# Nanobody designs against an archaeal MoaD/ThiS family protein

A glutamate on one of the target's helices stood out in this site, ringed by the nanobody's CDR2 loop and hydrogen bonded to both its backbone and a side chain. The target was a MoaD/ThiS family protein from Euryarchaeota archaeon, possibly a single domain of it. Nothing here was measured: the structures were modelled, and every effect on binding is a computational judgement of the predicted interface.

Target sequence: MGMNKLKFTLKLFASFREAFGNSSVEYEMPEGSTAGDLVEEVLTTFPSLERFRGHVVVTINKQSVSPEIKVEEGDEVSILPPVSGG

Starting nanobody: QVQLVESGGGLVQAGGSLRLSCAASGATSSLVAMTWFRQAPGKEREFVAAVIFLFDSTTYLPSVKGRFTISRDNAKNTVYLQMSSLKPEDTAVYYCGGLDKNSRPPGPLADYWGQGTQVTVSS

A model of the two together, with the target as the first chain:
Amino acid sequence: MGMNKLKFTLKLFASFREAFGNSSVEYEMPEGSTAGDLVEEVLTTFPSLERFRGHVVVTINKQSVSPEIKVEEGDEVSILPPVSGG
Amino acid sequence: QVQLVESGGGLVQAGGSLRLSCAASGATSSLVAMTWFRQAPGKEREFVAAVIFLFDSTTYLPSVKGRFTISRDNAKNTVYLQMSSLKPEDTAVYYCGGLDKNSRPPGPLADYWGQGTQVTVSS
């Protein structure tokens, strides 16, 4: 039922690191989750990050991915805010 | 307001196990995540684990991966931290935290905090 979880390392930079309180966490999501699902969960969880919606870059194993790309067990995933163009 | 009450701490030998509980009460419908933090004497408060309610995702400090498991009961008002293979360096006061959907930056690790429960791991 809800017993199948993907496990991966999530690397966090800038405002994302500040929100989580760590530069890296071990993350577990339901099997079949996508990069977009990850972004939606993070932005929904941390209102301070909502301003980045639509502008977040996700990498999987150091390659930028589109939101529909599935995360796989053991992936190295990064969430990056846009370049601060202040 | 949300109130958080931790329980389950104690003294245990290295290699042992403990299960911490955190019961949330009050205006709990605004919570989007519940977390565990710990603080050893003279050290900064450290993130340990969280459950994120949207997809029931869980996150862990890398050093506790495979040893600690956070879970949430069906009522969604109580979370547990199952701690196994405990080491002396896990000795700390463990705090339950709650994240509110209306929270504000900067990096408060949680919007609500419990009073903490002591975990002591002897070698």

Numbering runs sequentially along each chain and follows no antibody scheme. The glutamate was target Glu41, on a helix that also presented Asp37, Glu40, Thr44 and Thr45. Beside it, binder Thr58 and Tyr60 paired their backbones with Glu28 and Glu26 on a target strand. CDR1 and CDR3 reached target Thr45 and Phe46. Each design mutated the running best, at first the starting nanobody, and was compared with it.

## Asp100Lys

Binder Asp100, in CDR3, only grazed target Pro47. Reversing its charge was predicted to impair binding severely. Lysine made the same glancing contact, so the interface did not explain the loss; the aspartate may have helped shape its own loop.

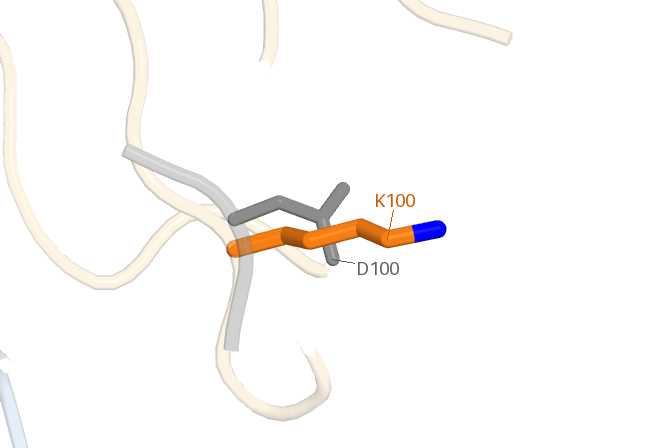
Asp100Lys, with no target residue near enough to draw; close-ups show old side chains in gray, new ones in orange and target residues in blue. Only one of the repeated predictions is pictured each time, with dashes for its possible hydrogen bonds; the text follows the consensus of the predictions, so the two can differ.

## Val32Ile

In CDR1, binder Val32 rested against target Thr45. Isoleucine adds just one carbon, yet it was predicted to impair binding greatly. It still touched Thr45, and the space beside the helix may have been too tight for a larger branched residue.

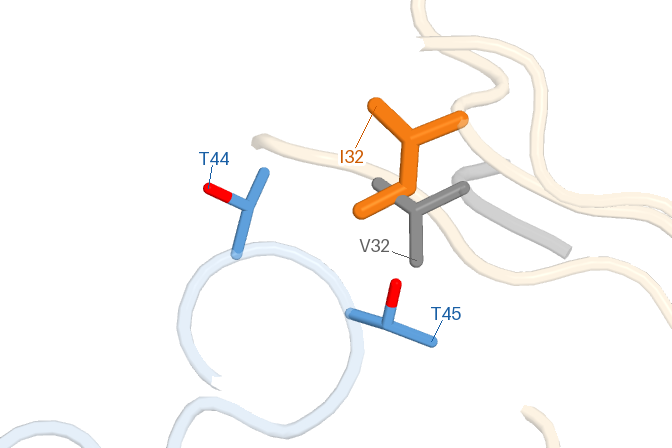
Val32Ile with target Thr44 and Thr45.

## Ser57Ala

Binder Ser57, in CDR2, lay against target Tyr27 and hydrogen bonded to Glu41. Alanine was predicted to impair binding sharply. The variant had no reliable placement on the target, which suggested that the hydroxyl was needed as a partner for the glutamate.

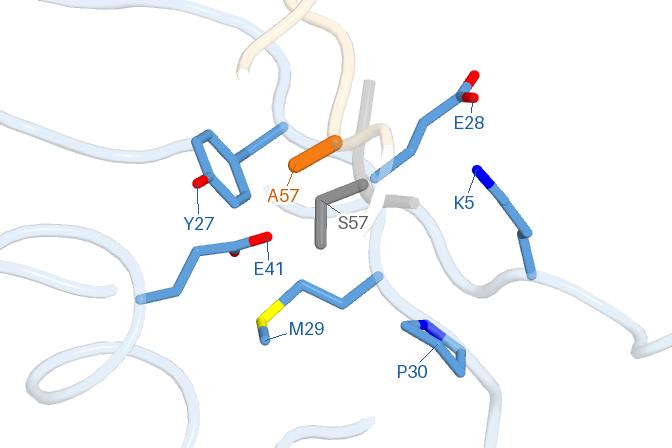
Ser57Ala with target Lys5, Tyr27, Glu28, Met29, Pro30 and Glu41.

## Phe55Pro

The CDR2 residue Phe55 covered target Met29, Pro30, Asp37 and Glu41, and its backbone hydrogen bonded to Glu41. With proline came a large predicted impairment of binding. No dependable complex emerged. Proline lacks an amide hydrogen and restricts the backbone, so it probably broke that bond or distorted the loop.

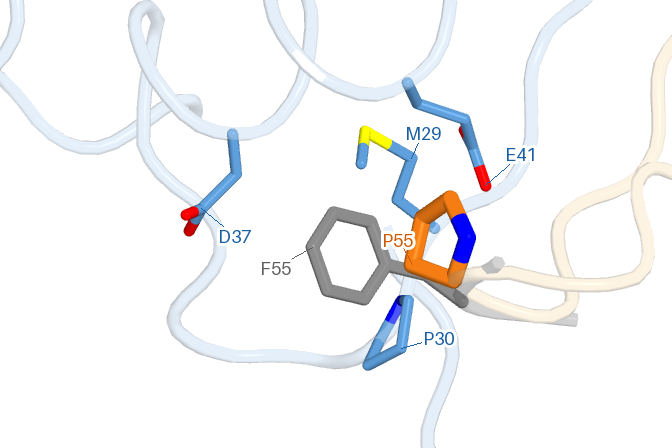
Phe55Pro laid onto the earlier pose, with target Met29, Pro30, Asp37 and Glu41.

## Ile52Asp

Binder Ile52, also in CDR2, nestled among target Tyr27, Glu41 and Thr45. Aspartate was predicted to impair binding heavily, and its binding mode was left uncertain. The mutation likely traded useful nonpolar contact for a sheltered negative charge next to Glu41.

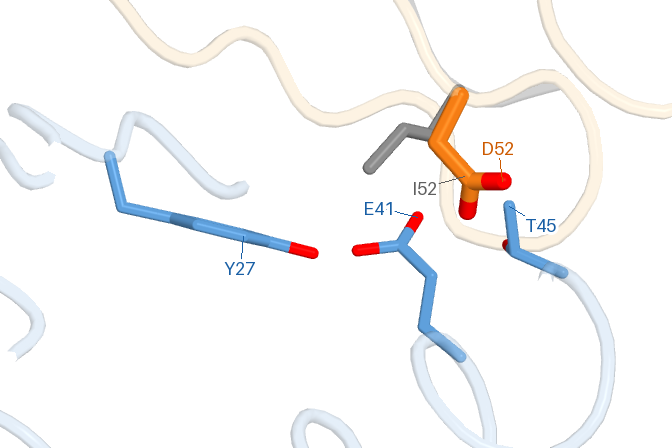
Ile52Asp laid onto the earlier pose, with target Tyr27, Glu41 and Thr45.

## Leu54Phe

Binder Leu54 leaned from CDR2 onto target Glu40 and Glu41. Phenylalanine was predicted to improve binding, and this design became the running best. The ring kept those contacts and reached Thr44, a turn further along the helix. Even charged side chains have nonpolar stems, and a broad ring plausibly covered them more fully.

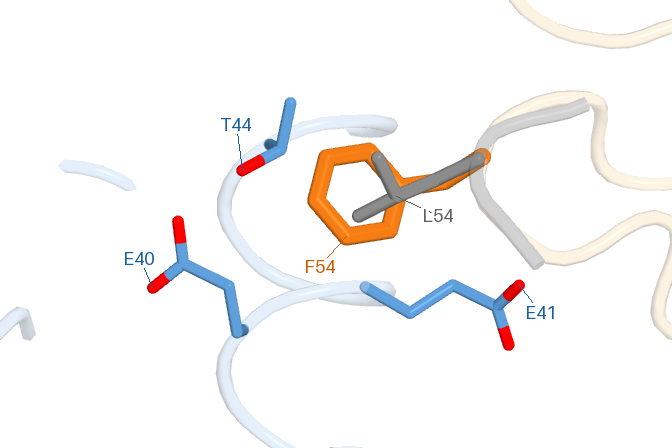
Leu54Phe with target Glu40, Glu41 and Thr44.

## Phe55Arg

Arginine next replaced binder Phe55, whose ring spanned target Met29, Pro30, Asp37 and Glu41. Predicted binding was essentially unchanged, so phenylalanine stayed. Arginine gave up Met29 but formed a salt bridge with Asp37, perhaps an even trade. It also kept the backbone bond to Glu41, consistent with that bond mattering more than an aromatic ring.

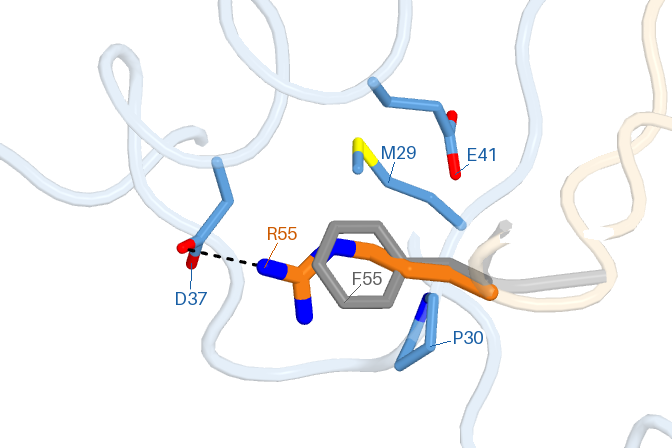
Phe55Arg with target Met29, Pro30, Asp37 and Glu41.

## Ser57Ala alongside Phe54

In the running best, binder Ser57 touched target Met29 as well as Tyr27 and still hydrogen bonded to Glu41. Alanine was again predicted to impair binding severely. The placement was once more unreliable, so Phe54 apparently could not make up for the missing hydroxyl.

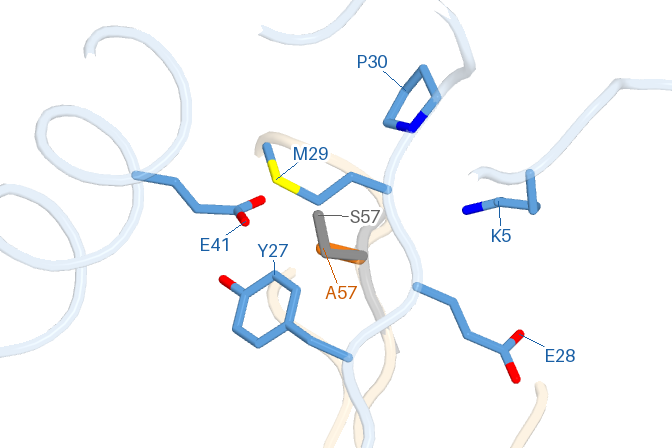
Ser57Ala laid onto the earlier pose, with target Lys5, Tyr27, Glu28, Met29, Pro30 and Glu41.

## Thr58Trp

Binder Thr58, in CDR2, hydrogen bonded to target Glu28 through both backbone and side chain. Tryptophan was predicted to impair binding markedly. No trustworthy arrangement of the two chains resulted. The large, rigid indole may have crowded the strand edge and prevented backbone pairing.

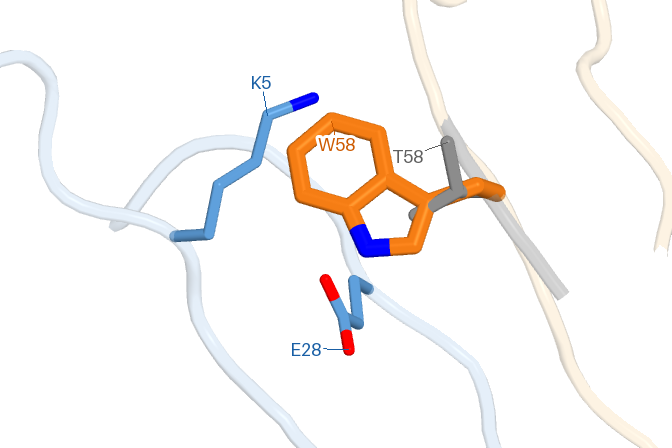
Thr58Trp laid onto the earlier pose, with target Lys5 and Glu28.

## Leu99Tyr

In CDR3, binder Leu99 contacted target Thr45 and Phe46. Tyrosine left predicted binding about level and was not kept. It met Phe46 but no longer Thr45, so there seemed to be room for a ring without any net benefit from it.

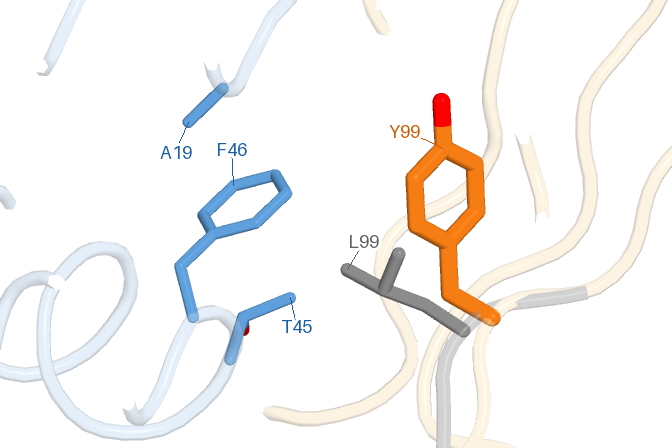
Leu99Tyr with target Ala19, Thr45 and Phe46.

## Leu99Lys

The same leucine, lying against target Thr45 and Phe46, was then changed to lysine. This mutation was predicted to improve binding and joined Phe54 in the running best. Lys99 contacted only Phe46, while binder Pro62 gained a contact with target Glu26. Lysine's long stem can lie along an aromatic ring, and its charge may have suited this acidic target, although it formed no salt bridge.

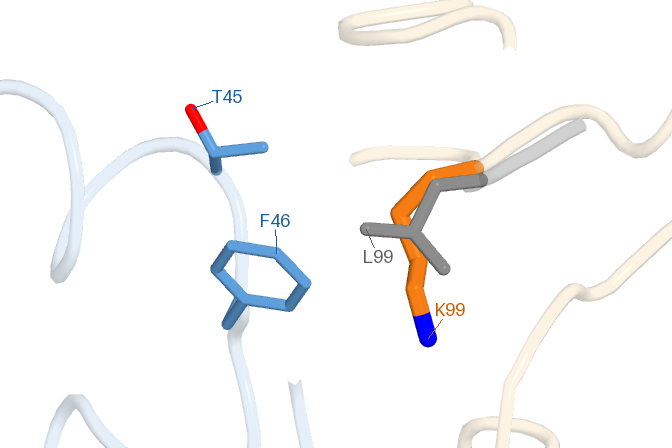
Leu99Lys with target Thr45 and Phe46.

## Asp56Gly

Binder Asp56, in CDR2, engaged target Lys5 through a backbone hydrogen bond. Removing its side chain was predicted to impair binding greatly. The bond survived, leaving the result unexplained by contacts. Glycine may have loosened the loop, or a favorable charge near Lys5 may have been lost.

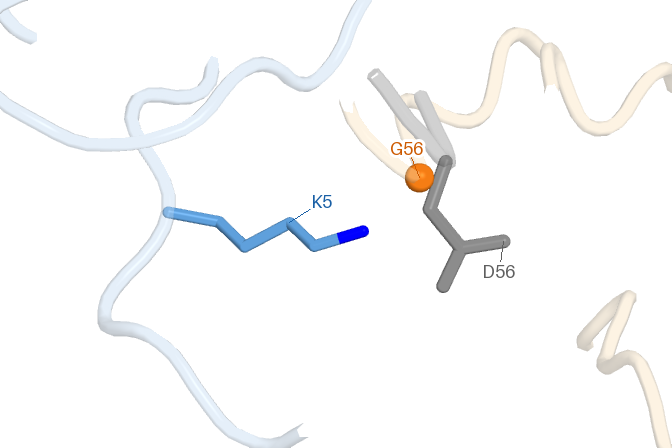
Asp56Gly with target Lys5.

## Ser57Glu

Glutamate took the place of binder Ser57, which sat against target Tyr27 and Met29 and bonded to Glu41. The prediction was a steep impairment of binding, with no credible docking geometry. Like alanine, glutamate lacks the hydroxyl, and it probably added crowding and repulsion from Glu41.

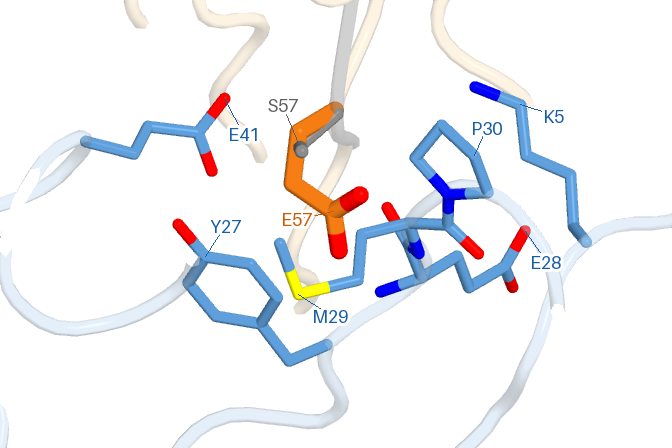
Ser57Glu laid onto the earlier pose, with target Lys5, Tyr27, Glu28, Met29, Pro30 and Glu41.

## Pro106Ile

Binder Pro106, in CDR3, merely brushed target Ser48. Isoleucine was predicted to impair binding by a wide margin. It skimmed target Glu18 and Ser48, and binder Leu109 gained contacts with target Phe20 and Phe46. Added contacts did not account for a loss, but they hinted that proline had held the loop in a more favorable shape.

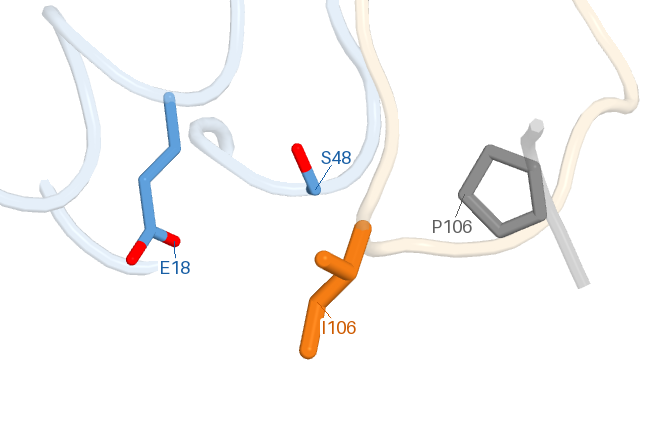
Pro106Ile, with the old binder laid onto the new pose, beside target Glu18 and Ser48.

## Lys99Ser

Binder Lys99 lay on target Phe46. Shortening it to serine was predicted to impair binding drastically. Serine left Phe46, touched Pro47 and hydrogen bonded to the backbone of Thr45.

Elsewhere, binder Val32, Phe47 and Pro106 picked up target Thr44, Phe20 and Pro47, respectively. However, binder Ile52 lost target Tyr27, and Phe54 lost Glu40 and Thr44. Leucine, tyrosine and lysine had all reached Phe46, so a side chain too short to do so may have let the nanobody shift at CDR2's expense.

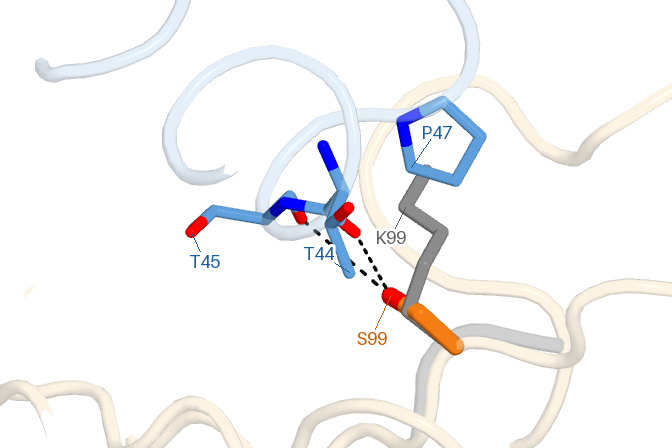
Lys99Ser, with the old binder laid onto the new pose, beside target Thr44, Thr45 and Pro47.

## Ile52Leu

Binder Ile52, in contact with target Tyr27, Glu41 and Thr45, was exchanged for its isomer. Leucine was predicted to improve binding and entered the running best with Phe54 and Lys99. It retained Tyr27 and Glu41 but lost Thr45, so extra contacts were not the reason. Unlike aspartate it kept the position nonpolar, and branching further from the backbone may have fitted better.

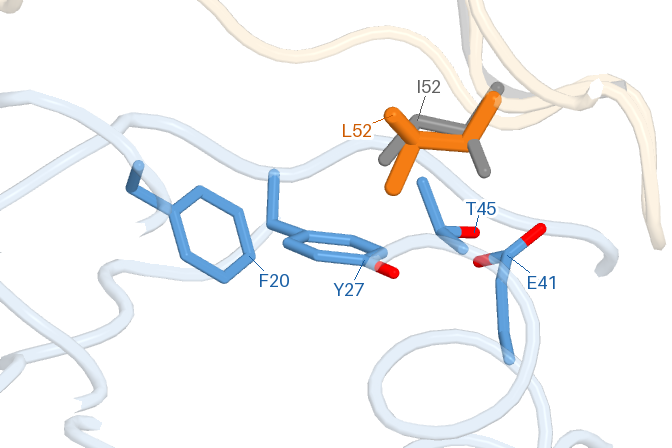
Ile52Leu with target Phe20, Tyr27, Glu41 and Thr45.

## Val32Ser

Binder Val32 still sat against target Thr45. Serine made little difference to predicted binding, and valine remained. Ser32 kept the contact and hydrogen bonded to the Thr45 backbone, while binder Leu52 gained target Phe20. Set beside the isoleucine result, this suggested that size mattered more here than polarity.

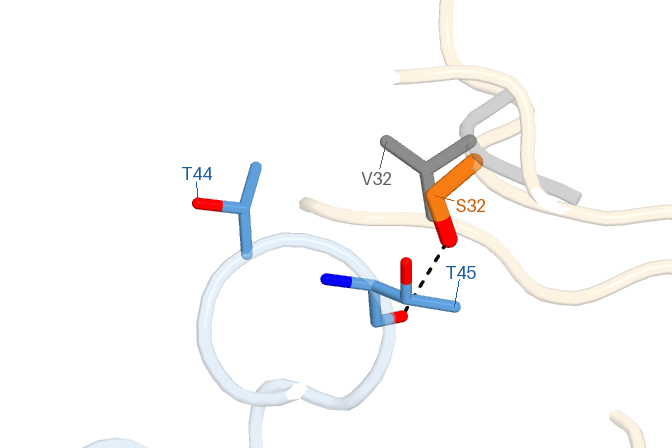
Val32Ser with target Thr44 and Thr45.

## Thr58Leu

By now, binder Thr58 bonded to target Glu28 only backbone to backbone. Leucine was predicted to be roughly neutral for binding and was not carried forward. It preserved the pairing and touched target Lys5; binder Pro62 gained target Val25, while Tyr60 lost Glu28. The hydroxyl thus seemed dispensable, and tryptophan's trouble was more likely its bulk.

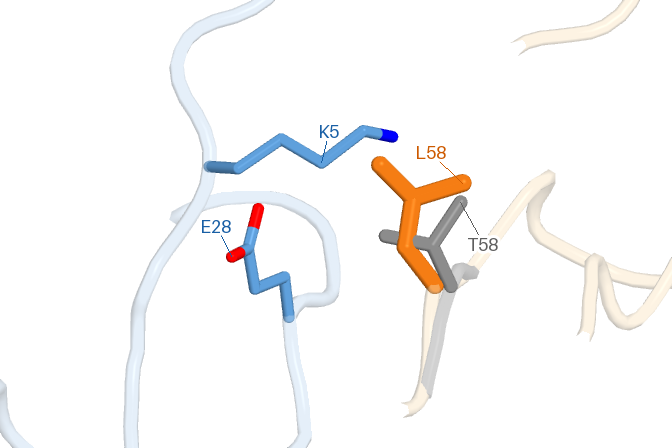
Thr58Leu with target Lys5 and Glu28.

## The resulting nanobody

The best design overall combined Ile52Leu, Leu54Phe and Leu99Lys. It was predicted to bind far better than the starting nanobody, and its interface was modelled with confidence.

Its sequence: QVQLVESGGGLVQAGGSLRLSCAASGATSSLVAMTWFRQAPGKEREFVAAVLFFFDSTTYLPSVKGRFTISRDNAKNTVYLQMSSLKPEDTAVYYCGGKDKNSRPPGPLADYWGQGTQVTVSS

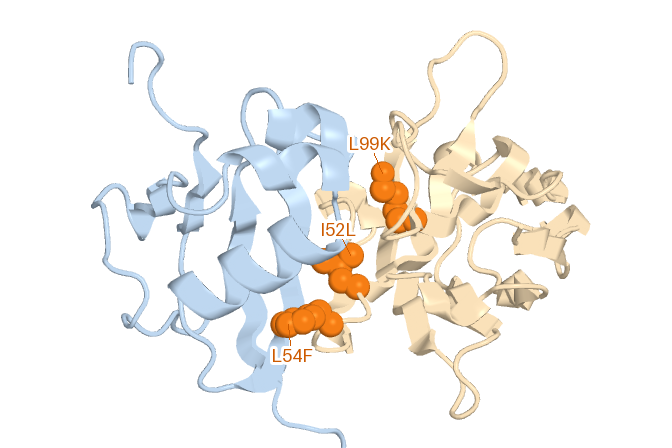
The whole final complex, with the target in pale blue, the binder in pale orange and side chains that differ from the start as orange spheres.

## What this target wants from a binder

The predictions favored a CDR2 built around target Glu41. That meant serine at binder position 57 to hydrogen bond with it, an intact backbone bond from position 55, and a nonpolar residue at 52, preferably leucine, against target Tyr27. Phenylalanine was preferred to leucine at 54, where it covered more of the helix. Position 55 accepted phenylalanine or arginine, and 56 did better with aspartate than glycine.

Along the target strand, the modelled interface kept the backbone pairing of binder positions 58 and 60 with Glu28 and Glu26, with threonine or leucine acceptable at 58. Binder Phe47, Thr59, Pro62 and Lys65 also lined this strand, Lys65 forming a salt bridge with Glu26, but none was varied. Near the end of the helix, the predictions favored a small residue at binder position 32 and one at 99 long enough to reach target Phe46, with lysine the best tried.

The predictions disfavored acidic residues at 52 or 57, loss of the hydroxyl at 57, proline at 55, isoleucine at 32, tryptophan at 58 and serine at 99. They also argued for keeping binder Asp100 and Pro106, which hardly touched the target yet whose replacements were computed to be very costly.